Interviewer: The target is a VWFA domain-containing protein from Bacillota, possibly just one domain: MAKTTELVFILDQSGSMYGQEKDVIGGFNSMIDAQNDQEGDVLVTTVMFSNRPQMIHDRENAKNIRHLTEHDYRPGGSTALYDAIGETGSHIQTIHKYVRKEDVPEKTIVAITTDGQENASLRWSTDEVRKLIEQCMNDGWEFLFLAEDLDAASEAGCIGISADWVFSYN

The starting design is a 67-residue minibinder: SKVREELRKLVKEIVKEDKDPHFVILLAFAVFFEVANIAKKILKNDKFSKKQKEKAKKVIDFIEKNQ

The two are predicted to dock like this:
């Protein structure tokens, strides 16, 4: 396995995130800065979702990632949480399957932020996301779930993310 | 690890009492990735209160003591 850490950010950009732009942007930018202050290779995937997921960074070297601004993060729309997790997770899982074993990152870490309950996914069900997450955890992936309130936090339980790594805010 | 579990519990107690989104996000990232520099951003930002900075310092000290 490569001595590379793979960070995956799945960031809620739905309309209910209005007013939280600076907090989300600040958290992301601070995380990138902190990673770049450490030794080691870090690959970053960043997905923003509302009605559908959009990939902003696709396994990009963290040193090449510029700070996000409010032009990059623009809340609006509904909450396709399961499509965002499913599409992102399956994308990376497929890459790990087809690269050489020595090129699979040593550590894959997924951070999910949301302030709402799933309400717009068209391709991934709860059960399909739960099975994907279970497979990824069996491969050593770790998941952090940041939710605005208890209703949003309950989504983590539905898809099998450990309560130990669920944090609520606001 | 045992250290990571203790750090997680410390942060969960802190964020029970303070739900400021920026504060919670930075502390959750700091514990999840075990990177003190993430929490140090709290000390450098004047929007955060004295109490928030004191709590962030506890997290920073814990991470650095156990590295």
């Amino acid at each position: 396995m490569a001595k590379t850490t793979e960070l995956v950010f799945i960031l809620d950009q739905s309309g209910s995130m209005y007013g939280q732009e600076k907090d989300v942007i600040g958290g992301f930018n601070s995380m990138i800065d902190a990673q770049n202050d450490q030794e080691g290779d870090v690959l970053v995937t960043t997905v923003m979702f509302s009605n559908r997921p959009q990939m902003i960074h696709d396994r990009e070297n963290a040193k090449n990632i510029r700070h996000l601004t409010e032009h990059d993060y623009r809340p609006g729309g509904s909450t396709a949480l399961y499509d965002a997790i499913g599409e992102t997770g399956s994308h990376i899982q497929t890459i790990h399957k087809y690269v050489r074993k020595e090129d699979v990152p040593e550590k894959t870490i997924v951070a999910i932020t949301t302030d709402g309950q799933e309400n717009a996914s068209l391709r991934w069900s709860t059960d399909e996301v739960r099975k994907l997450i279970e497979q990824c955890m069996n491969d050593g992936w770790e998941f952090l779930f940041l939710a605005e309130d208890l209703d949003a936090a309950s989504e983590a339980g539905c898809i099998g993310i450990s309560a130990d790594w669920v944090f609520s805010y606001n | 690890s045992k250290v990571r579990e203790e750090l997680r519990k410390l942060v969960k107690e802190i964020v029970k009492e303070d739900k400021d989104p920026h504060f919670v996000i930075l502390l959750a990232f700091a514990v999840f990735f075990e990177v003190a520099n993430i929490a140090k951003k709290i000390l450098k930002n004047d929007k955060f209160s004295k109490k928030q900075k004191e709590k962030a310092k506890k997290v920073i000290d814990f991470i650095e003591k156990n590295q």

Where do they meet?

Designer: Binder helix 2 lays F29, F32 and F33 on a hydrophobic patch that includes target M31, I109 and L144. Helix 1 runs past target D164, W165 and F167, and helix 3 past target D33 and A34. All structures and outcomes are computed, not measured, with each effect judged by comparing predicted interfaces.

Interviewer: What happens with the substitutions P21F, A28H and K47L?

Designer: That mutant scores far below the start, with no reliable pose. In helix 2, P21 originally touches target D23 and Y169, and A28 rests on target F167, so larger rings may crowd them. Loop residue 47 also loses the charge that pairs with target D23.

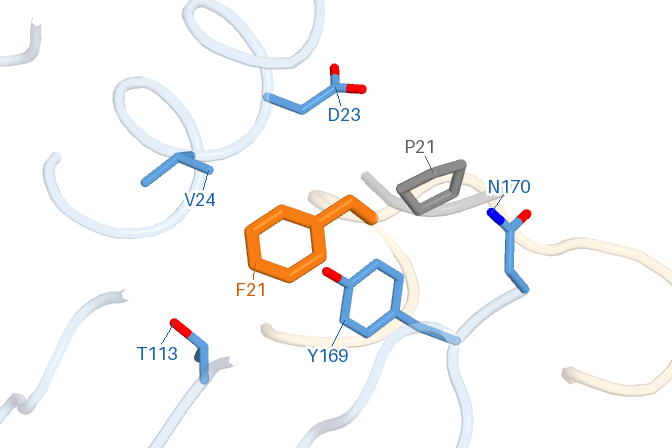
P21F near target D23 and Y169, with the old side chain gray, the new one orange and target residues blue. Each close-up shows one of several predicted models, with close polar atoms joined by dashes; a bond that most other predictions lack is treated as absent in the text.

Interviewer: And R4M with V24W?

Designer: Again far below the start, and its placement is uncertain. Methionine cannot keep the salt bridge from helix 1 to target E142, and tryptophan may be too large where V24 meets target Y169.

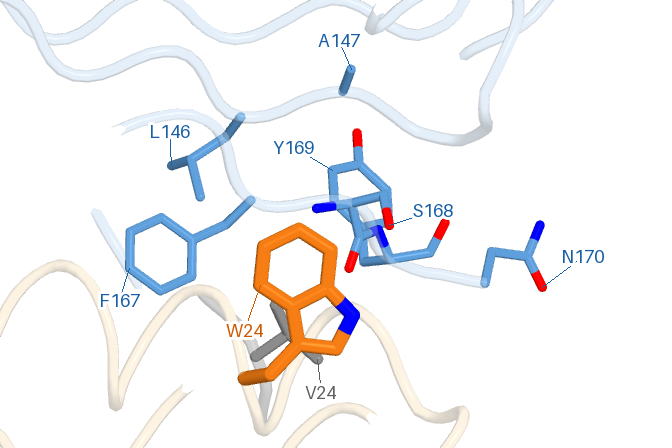
V24W laid onto the earlier design's pose, near target F167 and Y169.

Interviewer: How about I25F and I38L?

Designer: They score about level with the start, which stays. In helix 2, I25 only grazes the target, whereas F25 reaches target F9, M31 and L146. Binder F29 loses contact with target G27 and L146, however, perhaps cancelling the gain. In helix 3, L38 keeps isoleucine's partners.

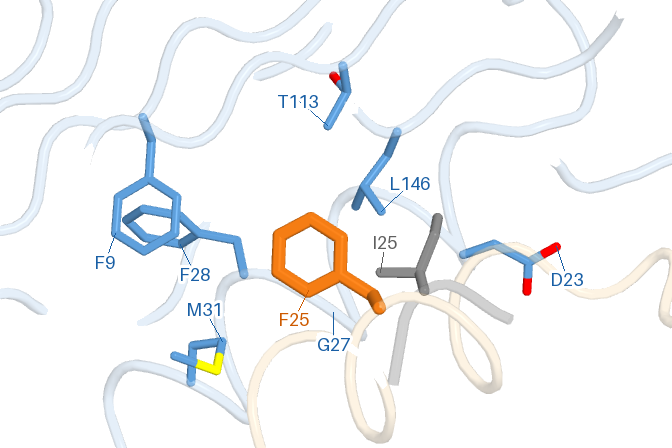
I25F among target F9, M31 and L146.

Interviewer: What does F32G do alone?

Designer: It scores below the start, without a dependable pose. Glycine removes a ring lying against target I109, L144 and W165, and its flexibility may also loosen helix 2. This mutant cannot separate those effects.

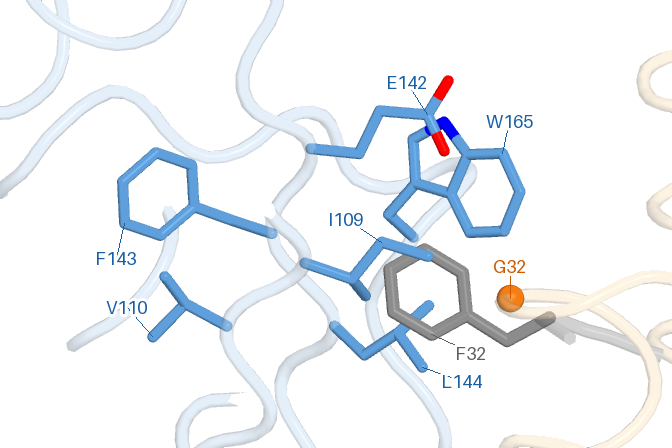
F32G near target I109, L144 and W165.

Interviewer: What about R4I, R8Q and V35L?

Designer: Roughly level with the start, so they are dropped. Both helix 1 positions lose their salt bridges, to target E142 and D164, but still touch target W165. Added contacts, including one from loop residue L35 to target A34, may compensate.

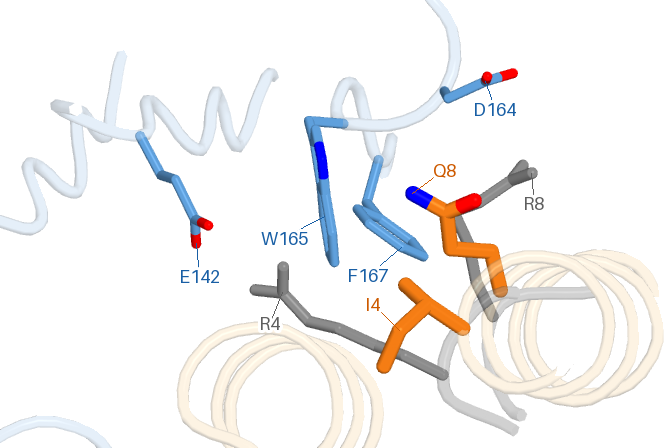
R8Q and R4I near target E142, D164 and W165.

Interviewer: And D20K with F32A?

Designer: This pair scores above the start and becomes the working design. In the loop before helix 2, D20 sits near the like-charged target D23, while K20 forms a salt bridge with it. That plausibly helps, though neither substitution is isolated. A32 only brushes target I109 and W165, so the ring seems dispensable here, and glycine's trouble may have been flexibility.

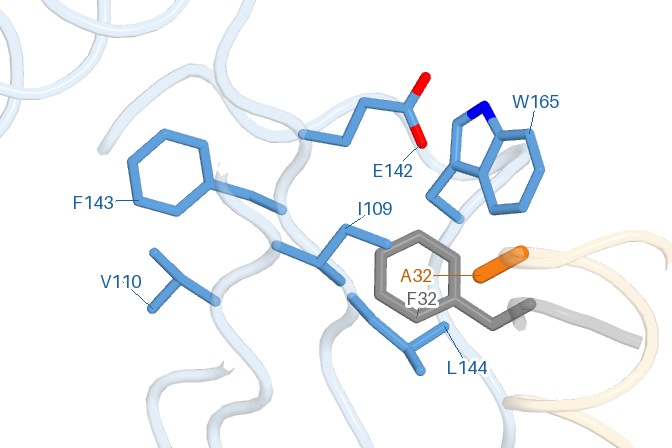
F32A beside target I109, E142 and W165.

Interviewer: What does K41R do in helix 3?

Designer: It scores above the working design and is carried forward. Lysine forms a salt bridge with target D37, while arginine bridges both D33 and D37. Its broad charged group probably spans the target's two acids better.

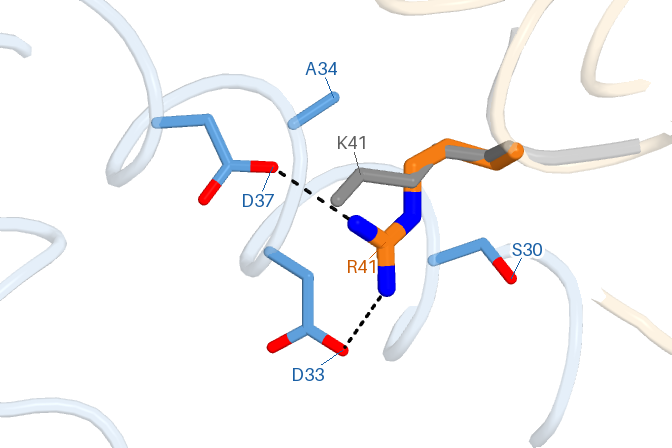
K41R beside target D33, A34 and D37.

Interviewer: And N37K, in the same helix?

Designer: It lands far below the working design, with no trustworthy placement. Binder N37 only skims target D37, which might be expected to welcome lysine, so the contacts don't explain this.

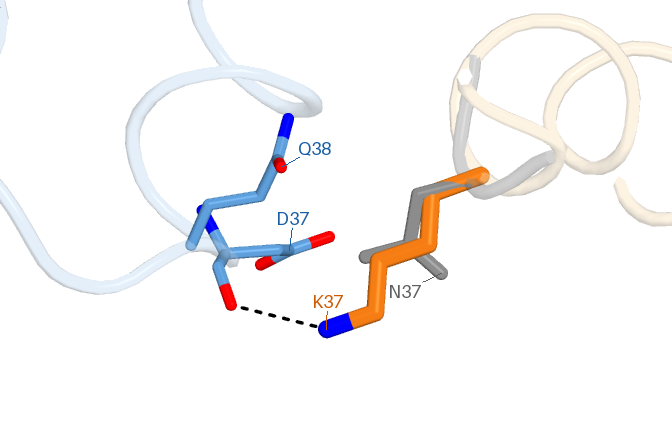
N37K near target D37 and Q38.

Interviewer: How do R4K, R8W and V35L fare?

Designer: Far below the working design, and the pose is unresolved. Tryptophan cannot replace R8's salt bridge to target D164 and may crowd target W165. It is the likeliest cause, since R4K keeps its charge and V35L appeared in a level mutant, but that is inference.

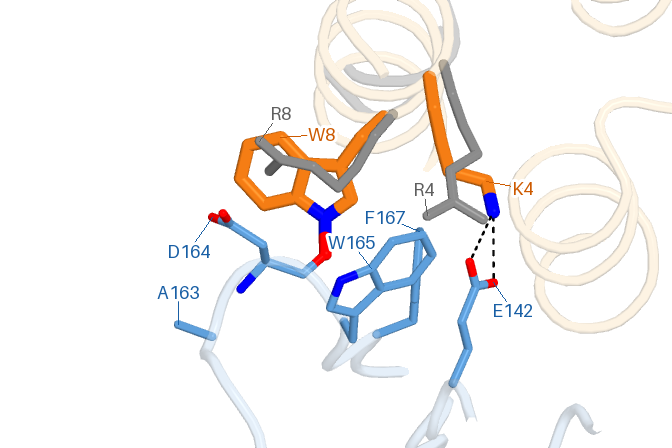
R8W and R4K near target E142, D164 and W165.

Interviewer: What about R4K, P21L and K44D?

Designer: This mutant scores far above the working design and replaces it. L21 keeps proline's contacts with target D23 and Y169 and adds a backbone hydrogen bond to D23, plausibly because leucine has the amide hydrogen proline lacks. K4 retains the bridge to target E142, though near the like-charged target K107. In helix 3, position 44 loses its faint contact with target D37. No substitution can take sole credit.

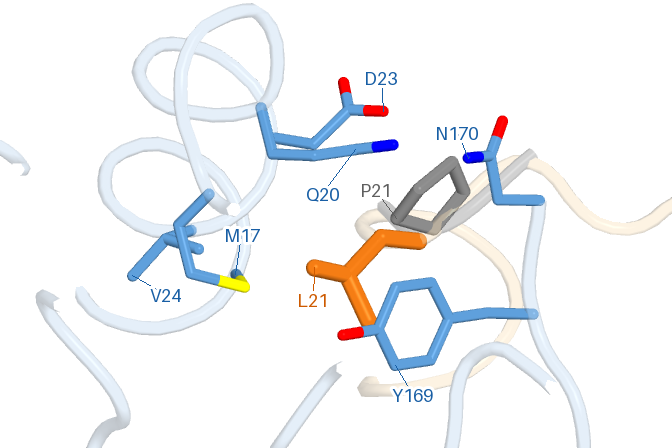
P21L near target D23, V24 and Y169.

Interviewer: And E5K, V15L and E17Q in helix 1?

Designer: They score about even with the working design and are not kept. Positions 5 and 17 have no stable target contact before or after, and either side chain at 15 only grazes target F167, which fits so little change.

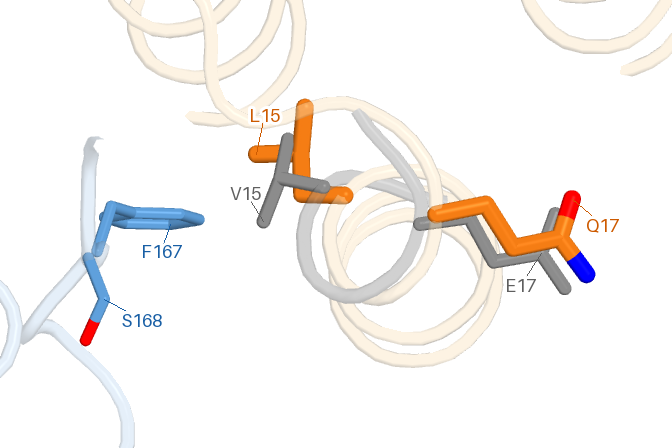
V15L and E17Q with target F167 and S168.

Interviewer: What does A28P do?

Designer: It falls far below the working design, leaving the placement uncertain. A28 sits against target F167 in the middle of helix 2, where proline would probably break backbone hydrogen bonding and distort the helix.

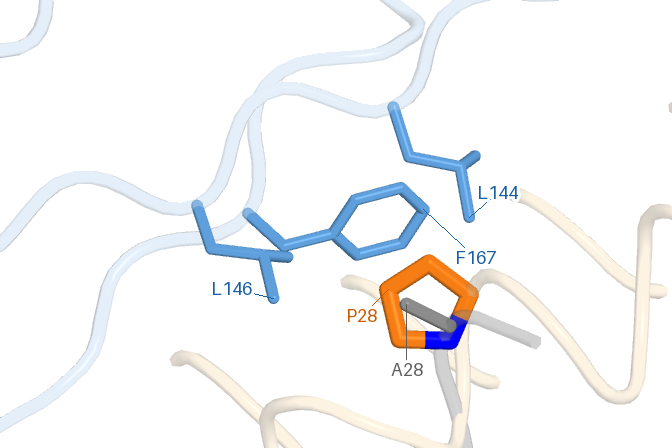
A28P laid onto the earlier design's pose, near target L144, L146 and F167.

Interviewer: And K55L, in helix 4?

Designer: That scores below the working design. Neither side chain steadily touches the target. Elsewhere, binder L21 loses its hydrogen bond to target D23, and binder F29 its contact with target I109. The effect may be indirect, but the contacts don't show how.

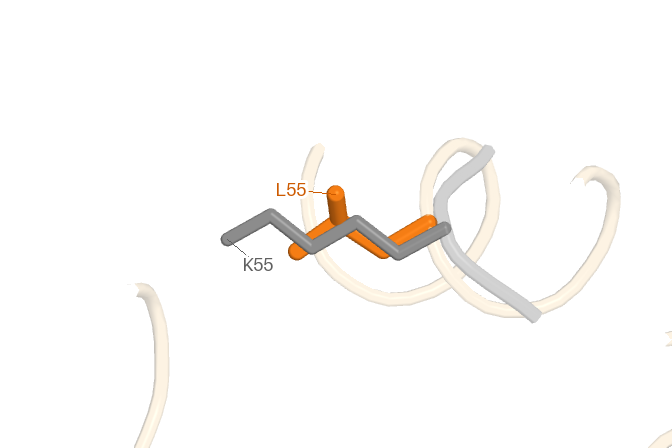
K55L, with no target residue close enough to draw.

Interviewer: How about K20I with F29Y?

Designer: The pair scores far below the working design and has no reliable pose. Isoleucine gives up the bridge to target D23. Tyrosine would bring a hydroxyl where F29 nestles among target L7, F9, M31 and L144, probably a poor home for a polar group. Either could be responsible.

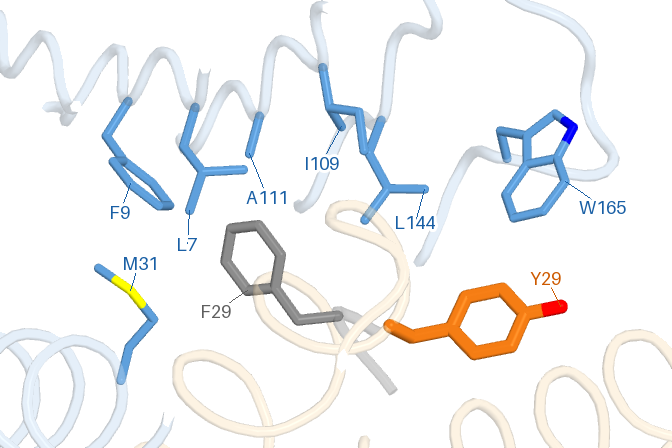
F29Y among target L7, F9, M31 and L144.

Interviewer: What happens with R8K, K20S and R41W?

Designer: Together they score far below the working design. K8 still touches target D164 but without a salt bridge, S20 hardly reaches target D23, and W41 lies on target S30, D33 and A34 instead of bridging the acids. Losing charge pairing across the site probably explains the drop.

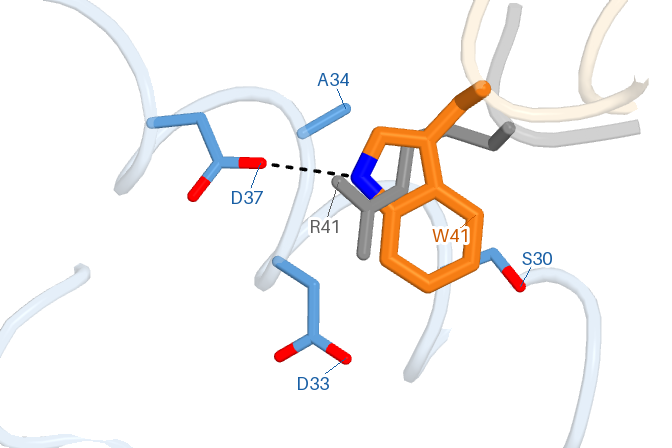
R41W beside target S30, D33, A34 and D37.

Interviewer: And K20L, L21F and F33V?

Designer: Far below the working design, with no dependable placement. L20 cannot pair with target D23, F21 may fit poorly where leucine meets target D23 and Y169, and valine may fall short of F33's contacts with target T5, L7 and I109. Their effects cannot be separated.

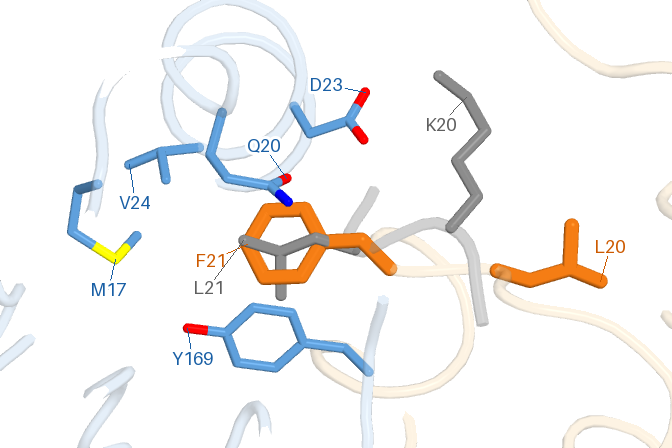
L21F and K20L laid onto the earlier design's pose, near target D23 and Y169.

Interviewer: Which design comes out best overall?

Designer: The one carrying R4K, D20K, P21L, F32A, K41R and K44D. It scores far above the start, with a confidently predicted interface: SKVKEELRKLVKEIVKEDKKLHFVILLAFAVAFEVANIAKRILDNDKFSKKQKEKAKKVIDFIEKNQ

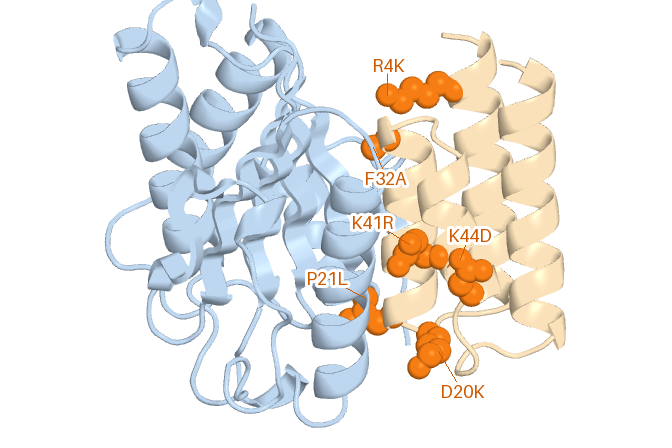
The final complex, with the target pale blue, the binder pale orange and side chains that differ from the start as orange spheres.

Interviewer: So what does this target want from a binder?

Designer: The predictions favor a hydrophobic helix 2 flanked by positive charges. At the centre, binder F29 and F33 cover the patch around target L7 and I109, supported by I25 and L26. Alanine suffices at 28 and 32. Leucine at 21 offers both packing and a backbone hydrogen bond to target D23.

Around that centre, they favor lysine at 20 facing target D23, and arginine at 41 between target D33 and D37, the only gain traced to a single substitution. Binder K4 and R8 lie on target W165 and pair with target E142 and D164, although one mutant stays level without those bridges.

They disfavor proline at 28, glycine at 32, lysine at 37 and leucine at 55. More tentatively, since these come only in combinations, they argue against phenylalanine at 21, tryptophan at 8, 24 or 41, tyrosine at 29 and an uncharged residue at 20.